# Minibinder mutations at the RimM interface

The target was ribosome maturation factor RimM from Pseudomonadota.

Target sequence: MTERKQGAARPLNRPLVQPQGEPQKACKLPAALLYADPLPEDLVEVGYIGAAYGIRGWIKVLPHADDASALLHARRWWLLAPPQAGLVAADASRAQPVCVKIAQSREHSGTVVAQASGVADRNLAEALKGRRVWIRRADFPAPEEDEFYWVDLIGCTVSNEQGELLGEVSGLIDNGAHQILQVACVLPDGKAGERLIPFVDAFLRSVDTAGKRIVVDWGLDY

Starting binder: QSMLEIIIEKFLNNNISPLVFFRVLKPFGYSFEKVYKLIPEKDRERYEKGREISEEKLGFFLRDQ

Modelled complex:
Amino acid sequence: MTERKQGAARPLNRPLVQPQGEPQKACKLPAALLYADPLPEDLVEVGYIGAAYGIRGWIKVLPHADDASALLHARRWWLLAPPQAGLVAADASRAQPVCVKIAQSREHSGTVVAQASGVADRNLAEALKGRRVWIRRADFPAPEEDEFYWVDLIGCTVSNEQGELLGEVSGLIDNGAHQILQVACVLPDGKAGERLIPFVDAFLRSVDTAGKRIVVDWGLDY
Amino acid sequence: QSMLEIIIEKFLNNNISPLVFFRVLKPFGYSFEKVYKLIPEKDRERYEKGREISEEKLGFFLRDQ
């Protein structure tokens, strides 16, 4: 990976540091919502918290994609502070993960609205705004036959019927109806490369997401 | 950016060979002529040659029309 060269540094305006006298914050997250344990290793980010919905502390979630099924199925969400782009020092108290049980959820105008246990008023729901919603992969609904979640395909090794290793799935290209596997590989000259393999029955021979292995009808010369 | 545009960009940047380009597009039913219109004039000879190579090695090509 090439380290990004910083251009000529442009000084940012320093924040004006006030010596003291800050008023108390209007809303703190209850300790019961804070999650102090190590995060589950299989968390998948599926959306982010928008504005509070109504006056009873329901929260609105904007899904990252058209697929809201995990949000509607899962009964436990992790709400994590958004990643910082290196611009602002993190507020450590606001960086602590939140974990909530979902009492109910439903679709609403292209979003998901949910009632989280322990989030019973609008002020508390507003305090969660901007957090990213993460759900355990284990809590996703079971896929239908011959359907696969994108997160399950990432990291699968890809080989052909001859047993030759083609690489590892690093991503997908998707037009809504069809998908192409992006398969990271090492070319014969030792340089990093990428194979594009359509995710279609014509080329697929087996997909074992539990074993992280995909077998295709595809040659090394492609 | 659409799937087709992504694949064309990889072809134009020589990230994939003409043979790979046609094999990847085949299952999706794009026409030779519609893709041709999206190929810059300077790259059209290579695109046309790729059709010949694809037919010769794989026995198929993108549909005319």

All structures and binding effects described here were predicted by computation, not measured.

## The central loop and its flanking helices

After Lys10Thr and Ile16Thr, the binder was predicted to hold RimM more loosely than the starting design, which remained the template for further mutations. Lys10 in helix 1 had formed a salt bridge with target Glu194, and both it and loop residue Ile16 had touched target Leu196. Threonine offers no charge and less nonpolar surface, so either mutation could have been responsible.

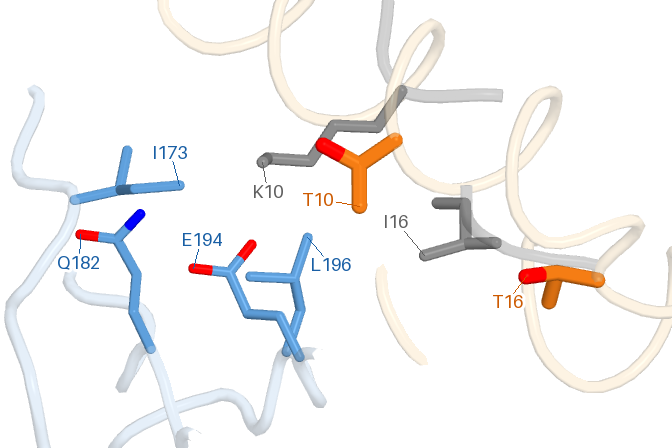
Lys10Thr and Ile16Thr near target Glu194 and Leu196, with old side chains gray, new ones orange and target residues blue. Only one of the repeated predictions is pictured each time, with dashes for its possible hydrogen bonds; the description keeps to bonds found in a majority of the models.

Phe28Leu, in helix 2, was expected to leave the binder less able to bind. The ring had rested against target His178, Ile180, Pro198 and Val200. The variant could not be placed reliably, but leucine was probably too small to cover that patch.

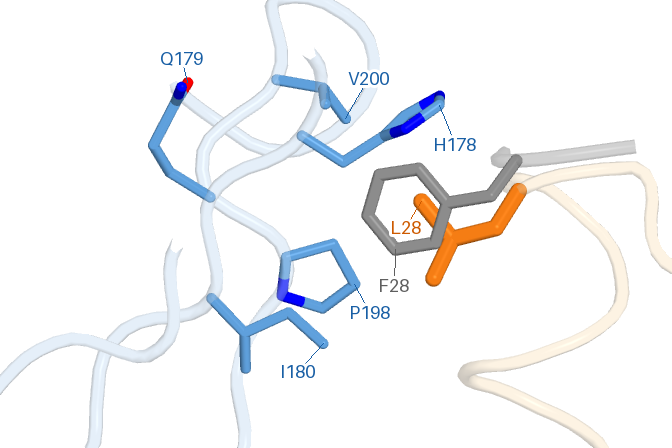
Phe28Leu near target His178, Ile180, Pro198 and Val200.

With Asn15Ile and Val20Asn, computed recognition was greatly improved, and this variant became the template. Loop position 15, previously without a stable contact, now lay against target Glu194, their backbones hydrogen-bonded. Asn20 in helix 2 kept valine's contact with target Tyr222, reached Arg195 and Leu196, and hydrogen-bonded to the Leu196 backbone. Together the mutations plausibly fastened the binder to this target strand, though neither was tested alone.

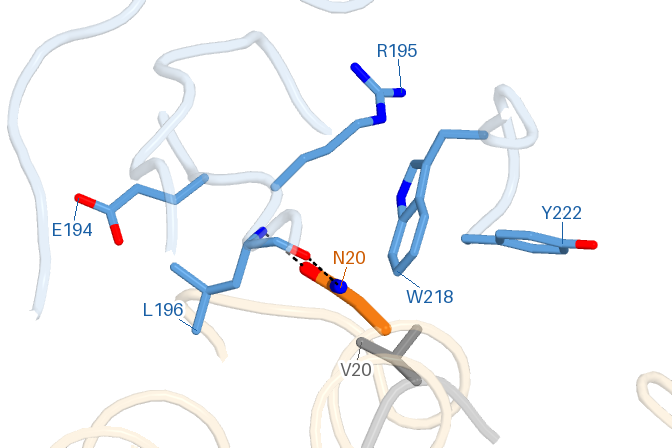
Val20Asn near target Arg195, Leu196 and Tyr222.

After Leu19Met in helix 2, the modelled binder held on about as tightly as the template, which was kept. Both nonpolar side chains leaned on target Tyr222, and methionine found no new partner.

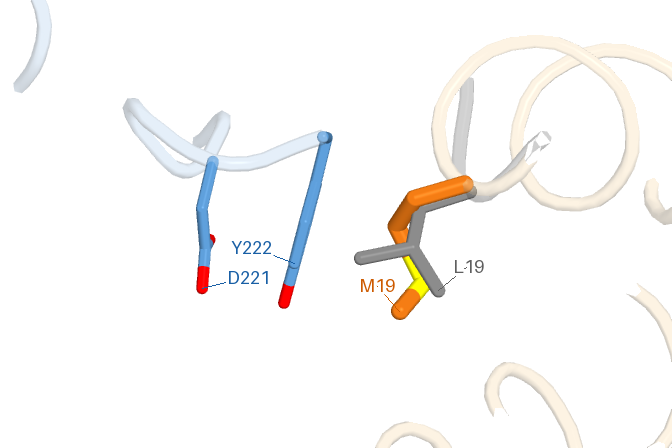
Leu19Met beside target Asp221 and Tyr222.

## The binding faces of helices 1 and 2

Arg23Leu with Val24Phe was predicted to leave the binder far less able to bind. In helix 2, Arg23 had lain against target Phe203, Trp218 and Tyr222, and Val24 against Ile180, Leu196 and Pro198. No dependable complex emerged, but a ring at position 24 may have crowded a space suited to valine.

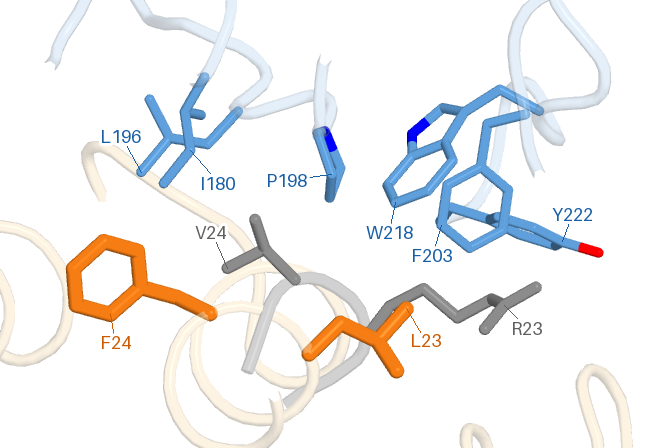
Arg23Leu and Val24Phe near target Leu196, Pro198, Trp218 and Tyr222.

In the Ile6Leu variant, predicted recognition roughly equalled the template's, and Ile6 stayed. Either isomer reached from helix 1 to target Ile173, suggesting that the branching mattered little.

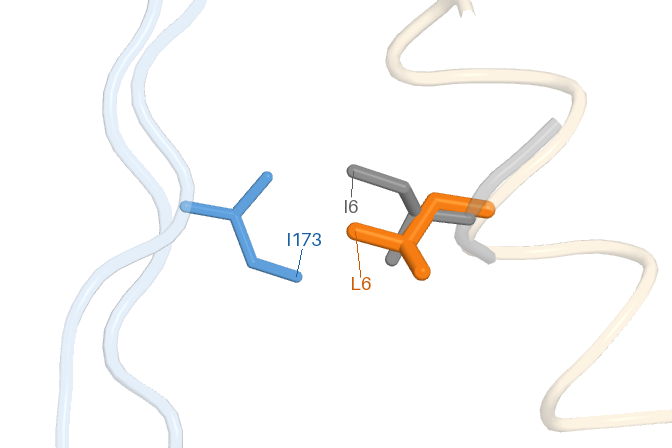
Ile6Leu beside target Ile173.

After Ile7Tyr, the binder's computed hold was much looser than the template's. Ile7 in helix 1 had made a hydrophobic contact with target Leu196. A larger ring with a polar tip probably fitted poorly there, although the variant's placement was too uncertain to confirm this.

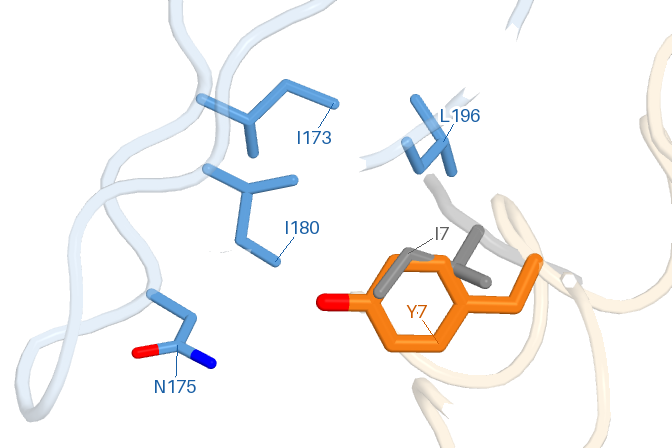
Ile7Tyr near target Ile173, Ile180 and Leu196.

Ile16Val with Phe28Lys was expected to weaken binding severely. Ile16 had touched target Glu194 and Leu196, while Phe28 had covered His178, Ile180 and Pro198. The new contacts were unresolved. A charge on that largely nonpolar patch was a plausible cause, but shortening Ile16 may also have contributed.

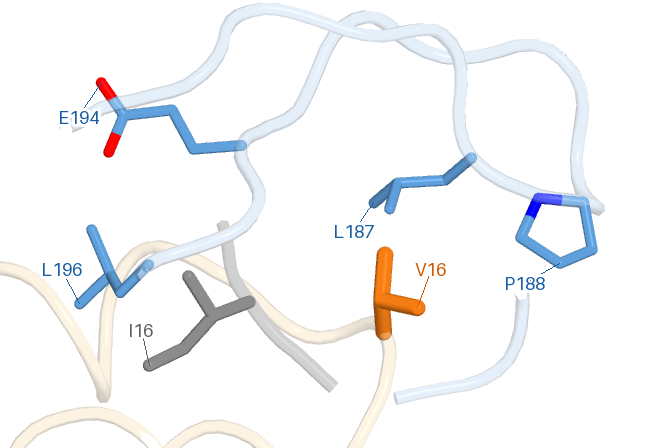
Ile16Val near target Glu194 and Leu196, with the variant laid onto the template's pose.

With Asn20Phe and Val24Tyr, modelled recognition was far poorer than in the template, with no clear binding arrangement. Phenylalanine could not supply Asn20's hydrogen bond to the target Leu196 backbone, and two new rings may have overfilled the space around that leucine.

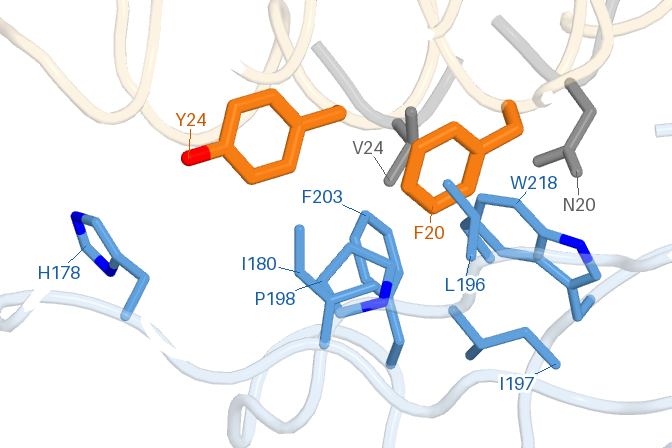
Asn20Phe and Val24Tyr near target Ile180, Leu196 and Pro198.

## The interface edges and the central target strand

After Met3Gln and Leu58Gly, the binder was predicted to hold on more loosely. Met3 in helix 1 had spanned target Ile173, Asp174, Asn175, His178 and Ile180. Glutamine gained a hydrogen bond to Asn175 but lost Asp174 and His178, while glycine in helix 4 gave up leucine's contact with target Tyr222. The new bond apparently did not offset these losses.

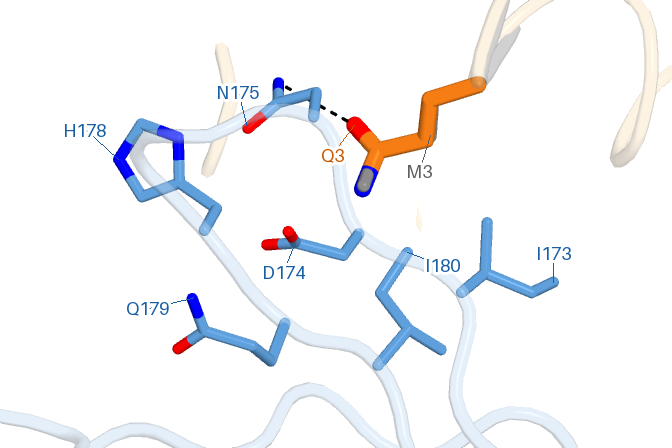
Met3Gln near target Ile173, Asn175, His178 and Ile180.

Ile16Tyr with Asn20Trp was expected to leave the binder much less able to bind. Both original residues had sat against target Leu196, with Asn20 bonded to its backbone. The complex was uncertain, but bulky aromatics may have pushed the binder off this strand.

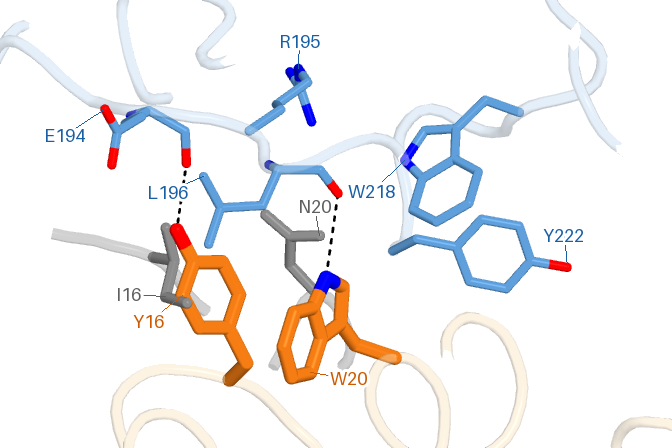
Ile16Tyr and Asn20Trp near target Glu194, Arg195 and Leu196.

In the Leu19Asn variant, computed recognition improved, making it the new template. Position 19 exchanged its contact with target Tyr222 for a hydrogen bond to the Asp221 backbone, while binder Pro27 lost touch with target Pro198. That bond, unavailable to a leucine or methionine side chain, probably explained the gain.

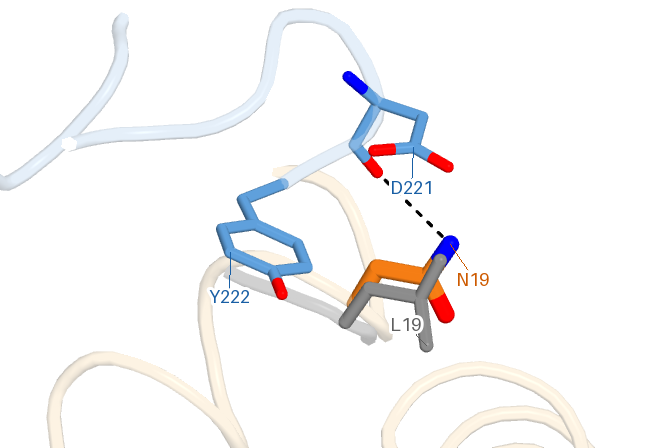
Leu19Asn beside target Asp221 and Tyr222.

After Lys10Gly and Leu58Arg, the predicted hold was far looser than the template's, and the binder's position was unclear. Glycine removed the salt bridge to target Glu194 and may have destabilized helix 1. Arginine put a charge where leucine had met target Tyr222. The two effects could not be separated.

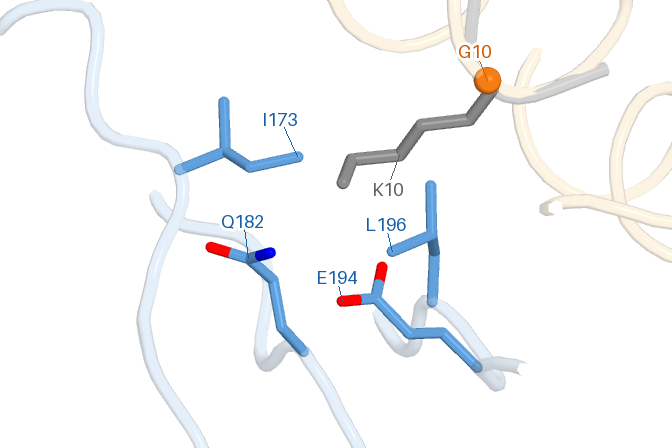
Lys10Gly near target Glu194 and Leu196, with the variant laid onto the template's pose.

Asn20Leu was computed to leave the binder far less able to bind. Leucine is close to asparagine in size but lacks the amide that had bonded to the target Leu196 backbone. Even without a trustworthy complex, this single mutation suggested that position 20 needed hydrogen bonding as well as fit.

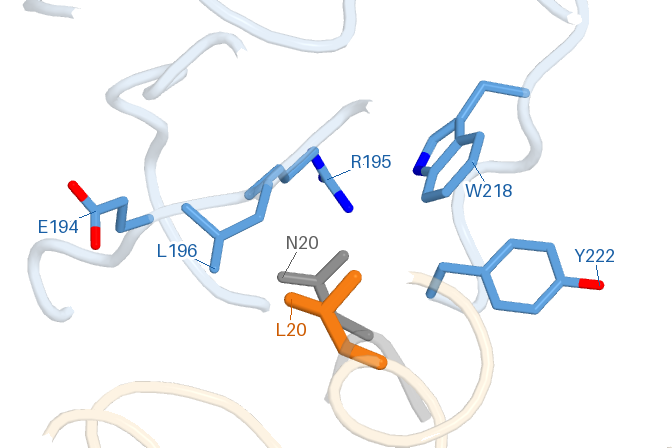
Asn20Leu near target Arg195, Leu196 and Tyr222.

With Ile15Val and Asn20Gln, predicted recognition was poorer than in the template. Glutamine preserved the bond to the target Leu196 backbone but no longer nestled against Arg195 and Leu196. Val15 only grazed target Glu194, without the backbone bond, and binder Asn19 lost its bond to target Asp221. The longer amide may have displaced its neighbours, or the smaller valine may have loosened the loop.

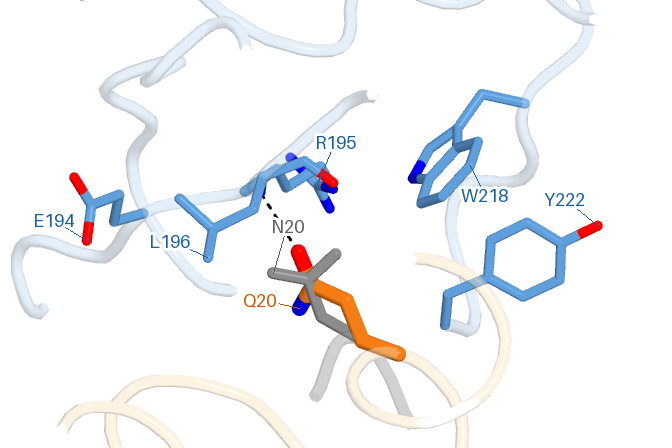
Asn20Gln near target Glu194, Leu196 and Tyr222.

After Lys10Tyr and Asn20Met, the modelled binder held on much more loosely. Tyr10 replaced the salt bridge with hydrogen bonds to target Gln182 and Glu194. Met20 touched target Arg195 and Tyr222 but lost Leu196, and binder Ile15 and Ile16 both parted from Glu194. Tyrosine's bonds seemingly could not make up for the attachments lost along the strand.

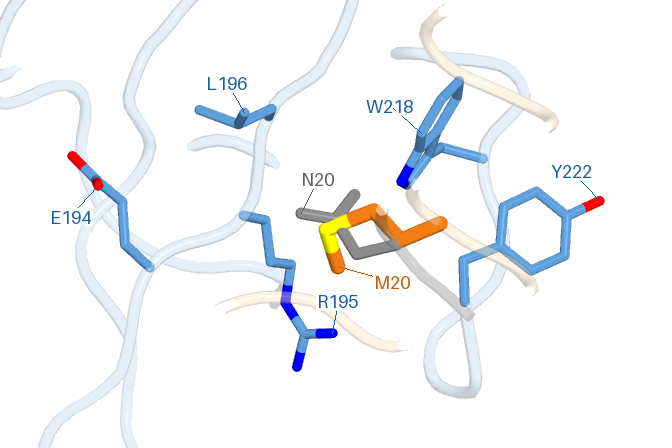
Asn20Met near target Arg195, Leu196 and Tyr222.

## The target's aromatic patch and binder helix 3

Arg23Met with Pro27Ala was expected to leave the binder better able to bind, and both mutations joined the template. Met23 kept target Trp218 and Tyr222 but lost Phe203, which Ala27 touched as proline had. Binder Ser17 gained a hydrogen bond to the target Tyr222 backbone, and target Ile180 now met binder Ile7 instead of Val24. Methionine may have suited the aromatic rings, and removing proline may have relaxed helix 2, but neither effect was isolated.

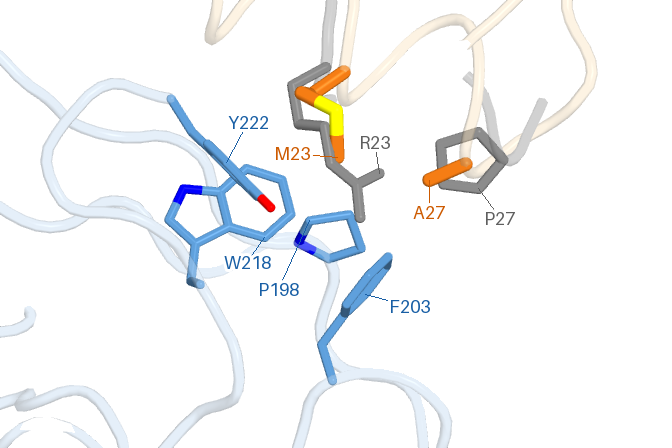
Arg23Met and Pro27Ala near target Phe203, Trp218 and Tyr222.

In the Lys34Gln variant, computed recognition about matched the template's, and the mutation was not kept. Neither side chain at this helix 3 position made lasting contact with RimM.

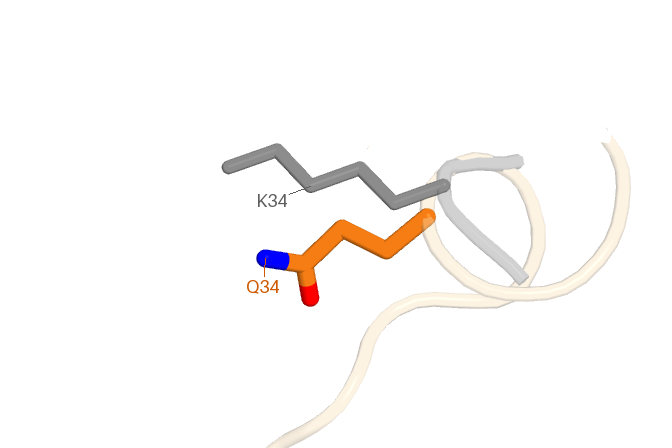
Lys34Gln, with no target residue close enough to draw.

## The interface as a whole

The best design carried Asn15Ile, Leu19Asn, Val20Asn, Arg23Met and Pro27Ala. It was predicted to bind far better than the starting design, through a confidently modelled interface.

Final binder: QSMLEIIIEKFLNNIISPNNFFMVLKAFGYSFEKVYKLIPEKDRERYEKGREISEEKLGFFLRDQ

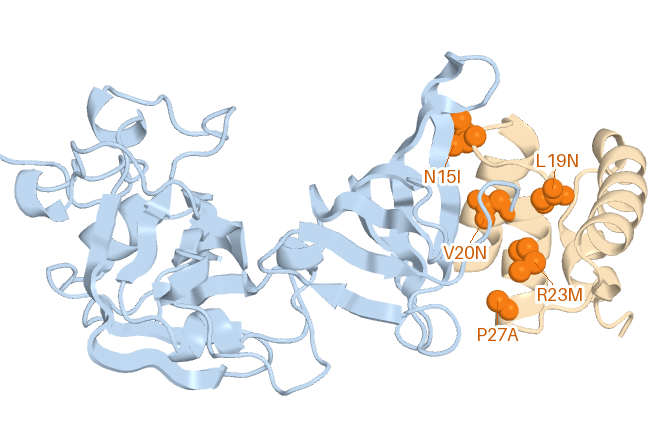
The final complex, with the target pale blue, the binder pale orange and side chains that differ from the start as orange spheres.

The predictions favored a binder that hydrogen-bonded to RimM's exposed backbone: Asn20 to target Leu196, Asn19 to Asp221, Ser17 to Tyr222, and the Ile15 main chain to Glu194. Single mutations supported asparagine at both 19 and 20. Lys10 supplied a positive partner for target Glu194, though it was never mutated alone.

Around these bonds, the favored side chains were nonpolar. Binder Met3, Ile6, Ile7, Ile16 and Val24 covered the surface formed by target Ile173, Ile180 and Leu196. Phe28 placed a ring against target His178 and Pro198, while Met23, Ala27 and Leu58 met the aromatic patch.

The predictions argued against tyrosine at 7, giving up the ring at 28, and replacing Asn20, especially with a hydrophobic residue. On the weaker evidence of paired mutations, they also disfavored aromatics at 24 and replacements of Met3, Lys10, Ile16 or Leu58.